Designing a helical minibinder against Escherichia coli YeaC

How does a small protein cover scattered hydrophobic patches while accommodating the charges between them? That is the chemical problem posed by this site on YeaC, an uncharacterized Escherichia coli protein, where leucine, methionine and phenylalanine lie among charged side chains and exposed backbone. Every structure and outcome here comes from computation, not from measurement.

The target sequence: MNLDDIINSMMPEVYQRLSTAVELGKWPDGVALTEEQKENCLQLVMLWQARHNIEAQHMTIDTNGQMVMKSKQQLKEDFGISAKPIAMFK

The starting binder, 87 residues long: PSEKEIIIMALEYTLEQYRGAKEAIEGSTAIHKKLYKKYKAKADESEEAKKVARLLNKDLSDLRAKHSEVEDNIENAEELLEEVKAA

The two are predicted to dock like this:
Amino acid sequence: MNLDDIINSMMPEVYQRLSTAVELGKWPDGVALTEEQKENCLQLVMLWQARHNIEAQHMTIDTNGQMVMKSKQQLKEDFGISAKPIAMFK
Amino acid sequence: PSEKEIIIMALEYTLEQYRGAKEAIEGSTAIHKKLYKKYKAKADESEEAKKVARLLNKDLSDLRAKHSEVEDNIENAEELLEEVKAA
């Protein structure tokens, strides 16, 4: 089956699962994608988006991406460290 | 364990997660770049390839922003960890 056939038959739900797997680097069962799988899945996702004229992308790295967005202030809040100087912990 | 020790362990765990996220972003960037070169080379021959290259380039821009954010978060968490250890 060639790429053209795969993309033309691919349901939106399958597209969404592939897009998520590429973003997370792993399948829903937690198994990591191989390098070849990442490339092939990304290619399918991009071709599907191009054919369906999708402009919006959701490069949301769920667990890792949300942690990437944390500032020093958010880290202090997450760990219960006040905005007061660290010397308070001495 | 003391309150200080608990905070240190939690910060070290958070740093481990941030470094993992950085590696994932770098891996995704490399794959996007590889595909971008492929489809950019085809862009003169195919409108579809041109669209794919543009989509990949947009993703690369987002990945660069996320990479910068995770580097800042790592630096901030490292600084906080050192401050807590010194207290």

The binder meets the target with two helices. The first runs from target Phe79 to target Glu39, Leu42 and Gln43. The second returns past target Met46 and Leu47, follows the loop around target Val68, and reaches target Lys72. All replacements are in the binder, and each candidate is built from and compared with the running best, initially this starting design.

Problem: What happens when the binder receives Lys34Arg and Ala87Arg?

Solution: The pair is predicted to be tolerated, with no real change, so the starting design stays. In the first helix, Arg34 preserves lysine's positive charge and its salt bridge to target Glu39. At the binder's tail, Ala87 only grazes the target, and Arg87 finds no lasting partner.

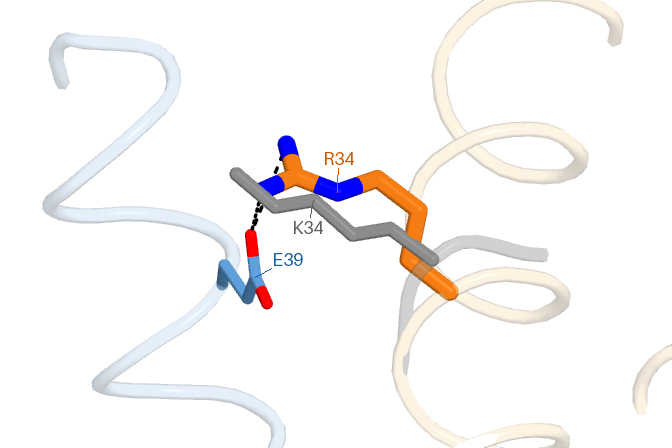
Lys34Arg beside target Glu39, with the old side chain gray, the new one orange and target residues blue. In every panel, a dashed line is a polar contact in that particular model; the description keeps to bonds found in a majority of the models.

Problem: How do the bulky replacements Ala10Trp and Asn73Trp fare?

Solution: They are predicted to be slightly damaging and are dropped. Trp10 meets target Phe79, as alanine does. In the second helix, Trp73 rests against target Val68 and Met69 but gives up asparagine's hydrogen bonds to the backbone of target Val68 and Lys70, a plausible source of the cost.

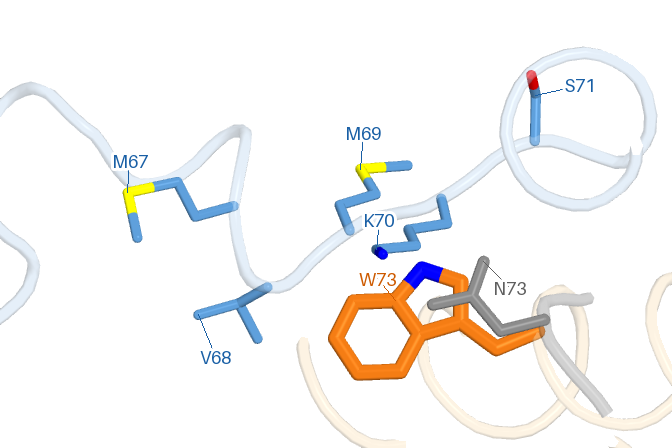
Asn73Trp beside target residues Met67 through Ser71.

Problem: What follows from Thr14Ile and His32Arg, both in the first helix?

Solution: This candidate is predicted to be damaging and is set aside. Originally Thr14 touches target Phe79 and His32 touches target Leu42. The altered binder cannot be placed reliably on the target, so there are no new contacts to explain the result.

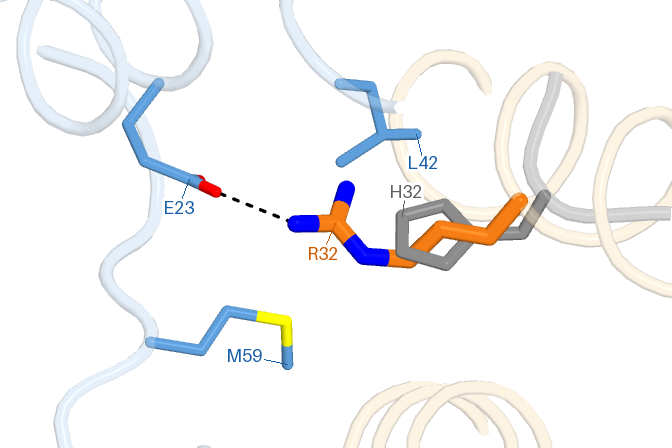
His32Arg with target Glu23, Leu42 and Met59.

Problem: Does rearranging charge through Lys51Asp and Ala87Lys matter?

Solution: The prediction is that it is damaging, and neither replacement is kept. Binder position 51, in the second helix, only brushes target Ala50 with either side chain, while Lys87 loses alanine's faint contact with target Ile86 and Phe89. Such marginal contacts do not explain the decline.

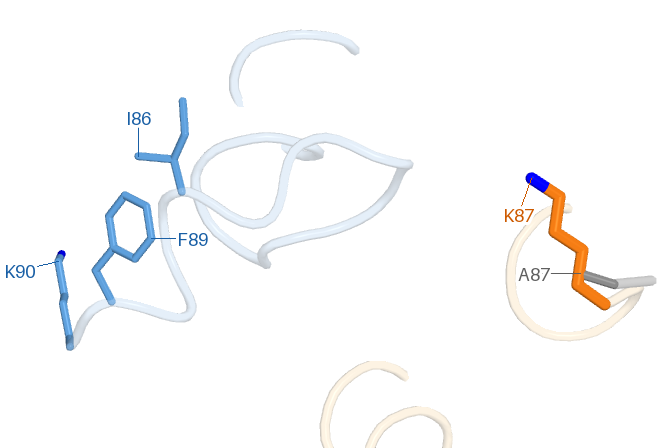
Ala87Lys with target Ile86, Phe89 and Lys90.

Problem: What about Tyr18Arg in the first helix with Asp59Met in the second?

Solution: Together they are predicted to be damaging and are discarded. Both original residues merely skim the target, whereas Arg18 hydrogen-bonds to the backbone of target Val68 and binder Met59 lies against target Met46 and Met59. Packing is lost elsewhere, including at target Ile81 and Leu42, which may outweigh these gains.

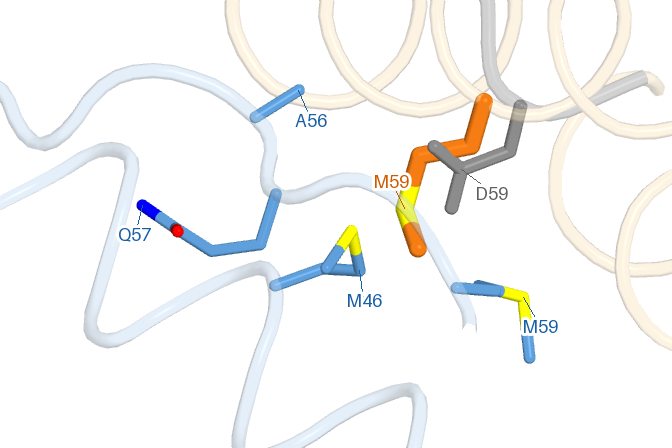
Asp59Met among target Met46, Ala56, Gln57 and Met59.

Problem: How does the binder respond to the smaller side chains of Tyr18Val and Asp62Ser?

Solution: They are predicted to be tolerated, leaving the running best unchanged. Val18 turns tyrosine's glancing contact with target Val68 into closer packing, without evident benefit. Binder position 62, in the second helix, has no steady partner before or after.

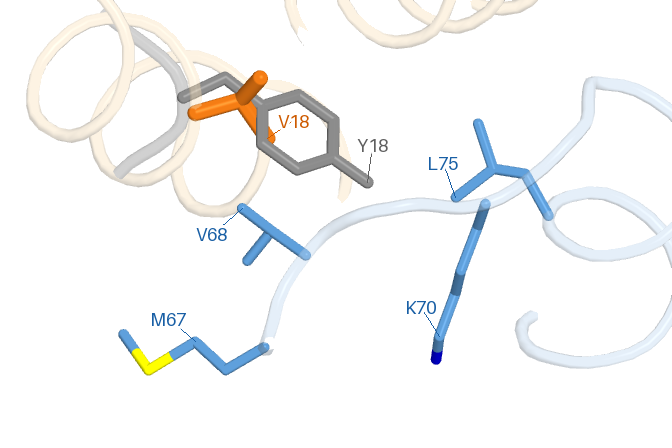
Tyr18Val near target Met67, Val68, Lys70 and Leu75.

Problem: What comes of Tyr18Trp together with Asp59Asn?

Solution: The combination is predicted to be slightly advantageous and becomes the running best. Trp18 settles against target Lys70 and Leu75, which tyrosine hardly reaches, while Asn59 remains in light contact around target Met46. The larger ring may better span the gap to leucine and lysine's hydrocarbon stem, though its effect is not isolated.

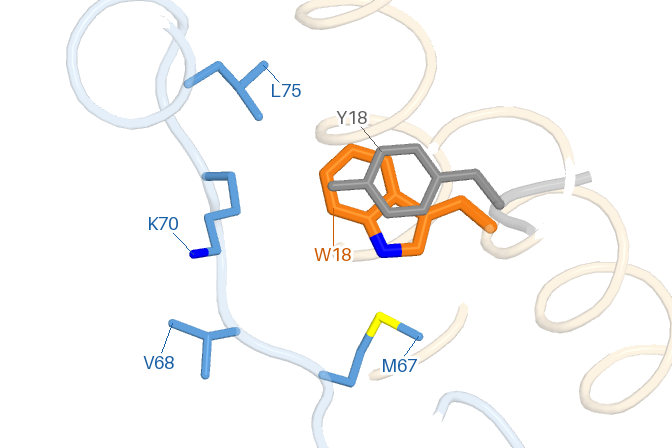
Tyr18Trp near target Met67, Val68, Lys70 and Leu75.

Problem: What if the second helix trades acids for aromatics, with Glu69Tyr and Glu83Trp?

Solution: The trade is predicted to be damaging and is not adopted. Trp83 gives up glutamate's salt bridge to target Lys72 and touches target Lys90, while Tyr69 loses a faint contact with the target loop. The binder shifts, and its Ile7, Ala10 and Leu11 leave target Ile81 and Phe79. The salt bridge may help hold the alignment.

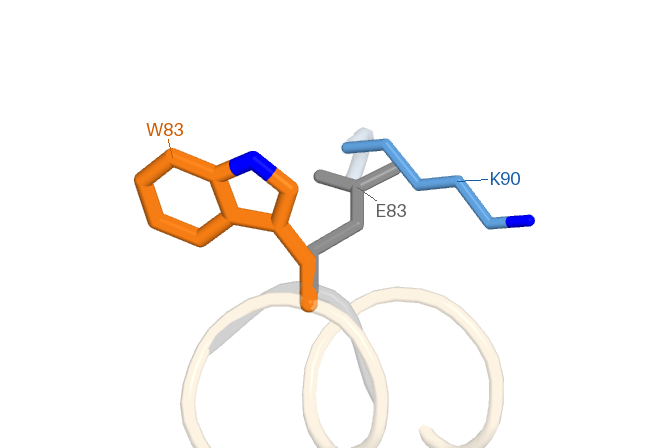
Glu83Trp near target Lys90, with the old binder laid onto the new pose.

Problem: Do the conservative replacements Leu11Val and Val84Ile change anything?

Solution: Very little; they are predicted to be tolerated and are not carried forward. Val11 retains leucine's contact with target Phe79. Late in the second helix, Ile84 reaches target Ile81 and Ile86 more fully than valine, but binder Thr14 loses target Phe79, perhaps offsetting that gain.

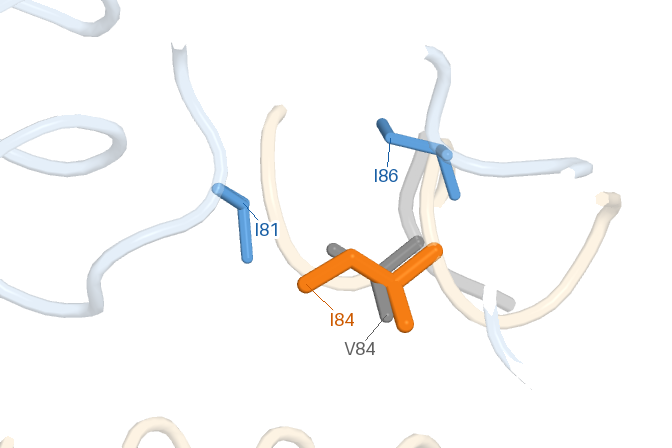
Val84Ile beside target Ile81 and Ile86.

Problem: What does extra hydrophobic bulk midway along each helix do, in Ala24Ile and Leu63Phe?

Solution: It is predicted to be tolerated, and the running best stands. Ile24 firms up a marginal contact with target Ile61, and Phe63 reaches target His58 where leucine has no steady partner. Losses elsewhere, including the salt bridge from binder Glu79 to target Lys72, may cancel the benefit.

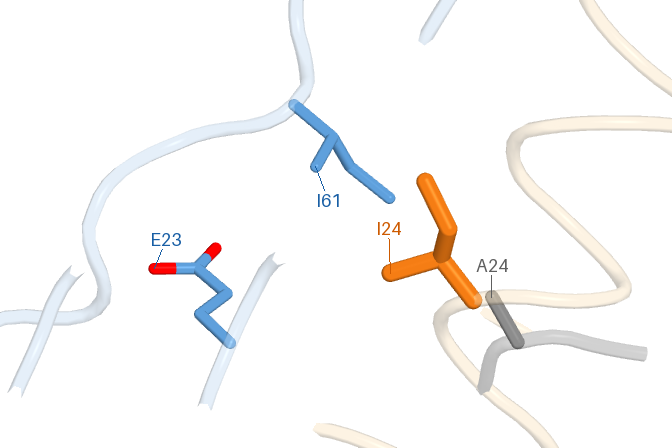
Ala24Ile with target Glu23 and Ile61.

Problem: How does the second helix take the added acids of Lys51Glu and Asn76Glu?

Solution: These replacements are predicted to be damaging and are left behind. Glu51 stays against target Ala50 but lacks the hydrogen bond that Lys51 now makes to target Asn53. Glu76 moves asparagine's backbone hydrogen bond from target Lys70 to Lys72. Disturbing either polar arrangement could be responsible.

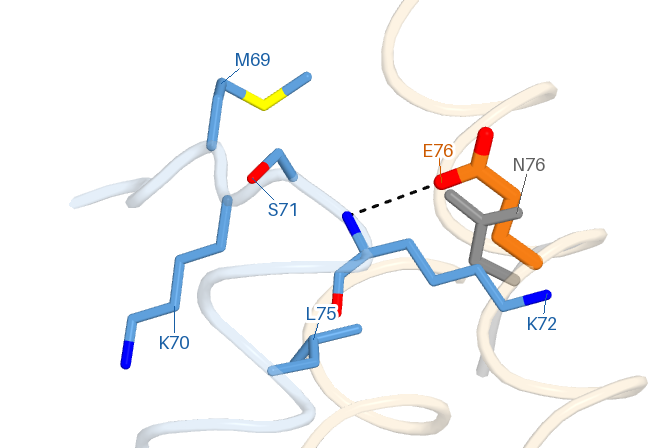
Asn76Glu with target Met69, Lys70, Ser71, Lys72 and Leu75.

Problem: What is the effect of Val84Glu and Ala87Ile at the binder's far end?

Solution: The effect is about neutral, so the pair is predicted to be tolerated but is not retained. Glu84 exchanges a light touch on target Ile81 for one on target Lys76, and Ile87 loses alanine's contact with target Ile86. This end seems to contribute little.

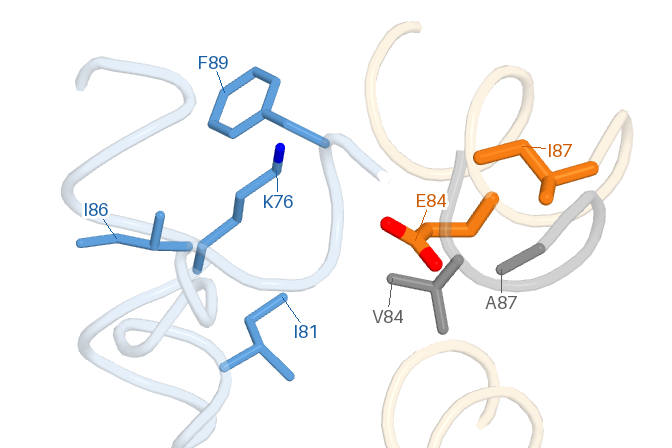
Val84Glu and Ala87Ile with target Lys76, Ile81, Ile86 and Phe89.

Problem: Where do Ile31Thr and Glu69Asn lead?

Solution: They are predicted to be advantageous and enter the running best. In the first helix, Thr31 keeps isoleucine's contacts with target Lys38 and Glu39 and adds target Leu42. Asn69, like glutamate, only skims target Met67. Threonine's hydroxyl and methyl may suit this border between charged and nonpolar surface, but removing the charge at binder position 69 could also matter.

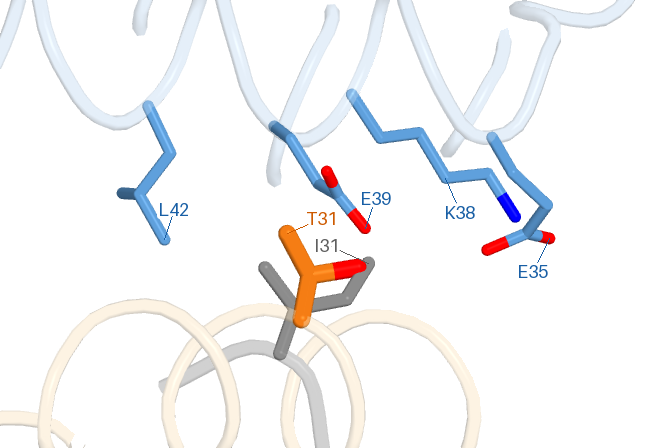
Ile31Thr among target Glu35, Lys38, Glu39 and Leu42.

Problem: How do Leu55Asn and Lys58Met, a turn apart in the second helix, perform?

Solution: Predicted to be tolerated, they leave the running best as it is. Asn55 abandons leucine's contacts with target Gln49, Ala50 and Glu55 for target Ala56, which Met58 also meets more closely than lysine does. Packing appears to be redistributed without net gain.

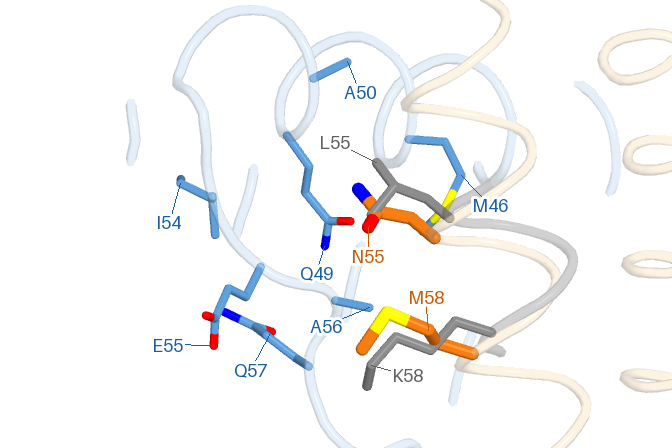
Leu55Asn and Lys58Met near target Gln49, Ala50, Glu55 and Ala56.

Problem: What happens when alanines in the first helix grow, through Ala10Arg and Ala21Gln?

Solution: This candidate is predicted to be advantageous and takes over as the running best. Arg10 keeps the contact with target Phe79, and Gln21 lies against target Met67, which alanine scarcely reaches. Longer side chains may offer more packing surface while leaving their polar tips in water; either could supply the gain.

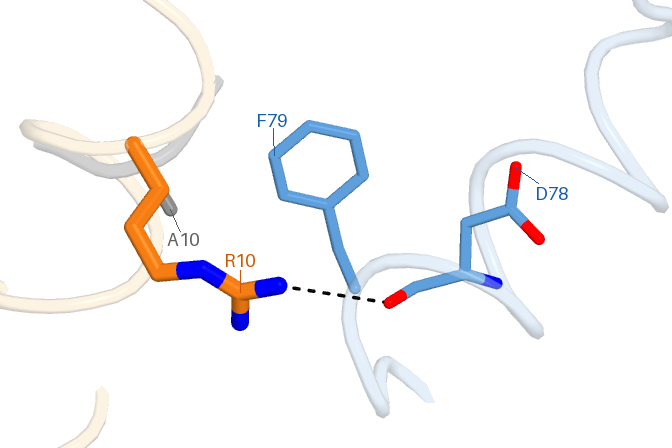
Ala10Arg beside target Asp78 and Phe79.

Problem: What does the reversal Arg10Ala do alongside Arg54Lys?

Solution: The pair is predicted to be damaging, so both arginines stay. Ala10 still touches target Phe79, and binder position 54 has no steady partner either way, but salt bridges to target Glu23 and Lys76 disappear elsewhere. This suggests, without isolating it, that a longer side chain helps at binder position 10.

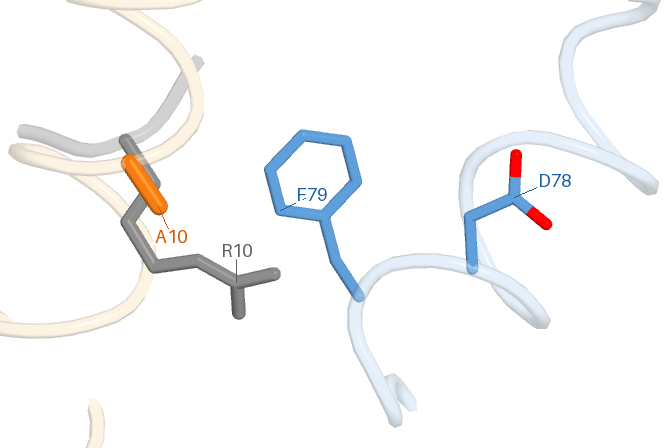
Arg10Ala beside target Asp78 and Phe79.

Problem: How does the interface respond to the aromatic rings of Thr31Tyr and Asn73Trp?

Solution: They are predicted to be severely damaging and are rejected. Tyr31 touches the same target residues as threonine. Trp73 keeps the backbone hydrogen bond to target Val68 but loses that to target Lys70, and binder Gln21 parts from target Met67. Bulk at either position may disturb the seating of the helices.

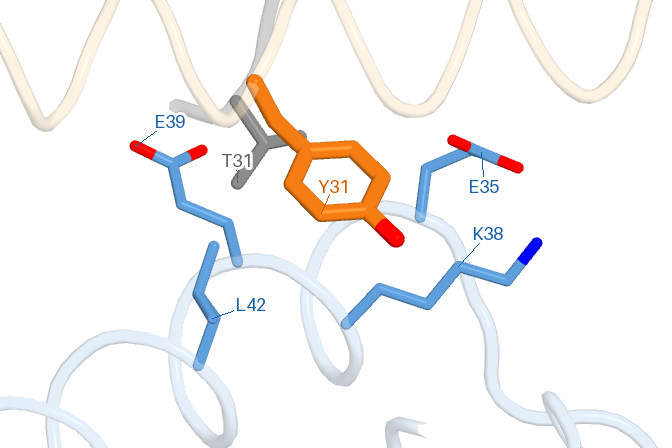
Thr31Tyr among target Glu35, Lys38, Glu39 and Leu42.

Problem: What results from the charge reversal Arg10Glu combined with His32Arg?

Solution: The combination is predicted to be tolerated, and the running best holds. Glu10 and Arg32 preserve the contacts with target Phe79 and Leu42, respectively. Positive charge therefore seems unnecessary at binder position 10. The result also casts suspicion on Thr14Ile in its earlier pairing with His32Arg, although the surrounding sequence differs.

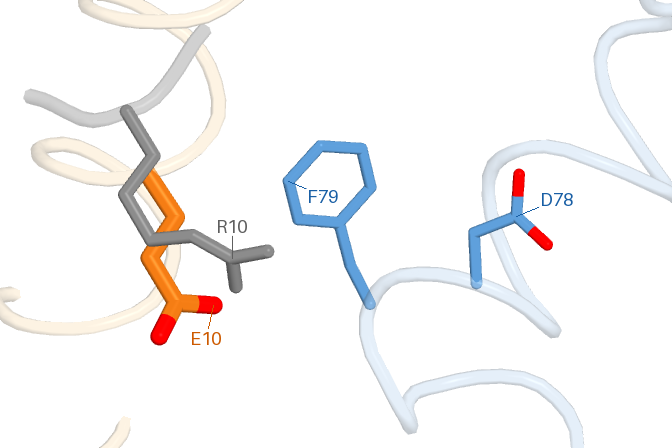
Arg10Glu beside target Asp78 and Phe79.

The overall best design carries Ala10Arg, Tyr18Trp, Ala21Gln, Ile31Thr, Asp59Asn and Glu69Asn. Together these are predicted to be highly advantageous relative to the start, with moderate confidence in the modelled interface.

Its sequence: PSEKEIIIMRLEYTLEQWRGQKEAIEGSTATHKKLYKKYKAKADESEEAKKVARLLNKNLSDLRAKHSNVEDNIENAEELLEEVKAA

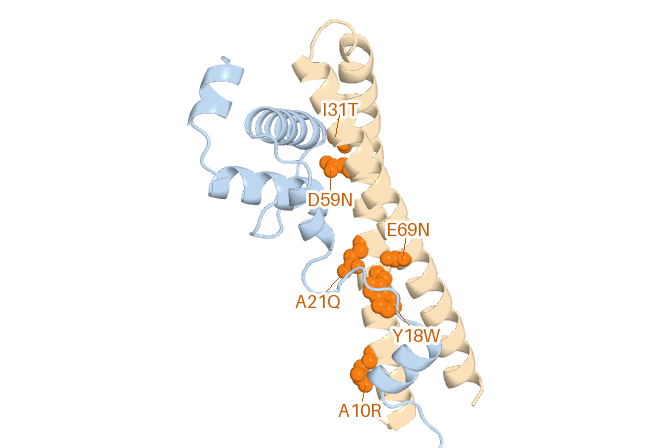
The final complex, with the target pale blue, the binder pale orange and side chains that differ from the start as orange spheres.

What, then, does YeaC want from a binder? The predictions favor hydrophobic contact spread along both helices: binder Ile7 and Leu11 at target Ile81 and Phe79, binder Leu35, Val52 and Leu56 across target Leu42, Met46 and Leu47, and binder Leu80 at target Leu75. Polar partners complete the interface. Binder Asn69, Asn73 and Asn76 hydrogen-bond to the target loop's backbone, binder Glu79 and Glu83 pair with target Lys72, and binder Lys34 and Glu48 pair with target Glu39 and Arg51.

On that framework, the predictions favor tryptophan at binder position 18, a small polar residue at 31, and long, flexible side chains at 10 and 21, although each preference rests on paired replacements. They disfavor candidates with tryptophan at binder position 73, an acid at 51, or aromatics at 69 and 83 together, and they show no reward for changing the tail. Above all, they favor filling gaps while preserving the hydrogen bonds to the target's backbone.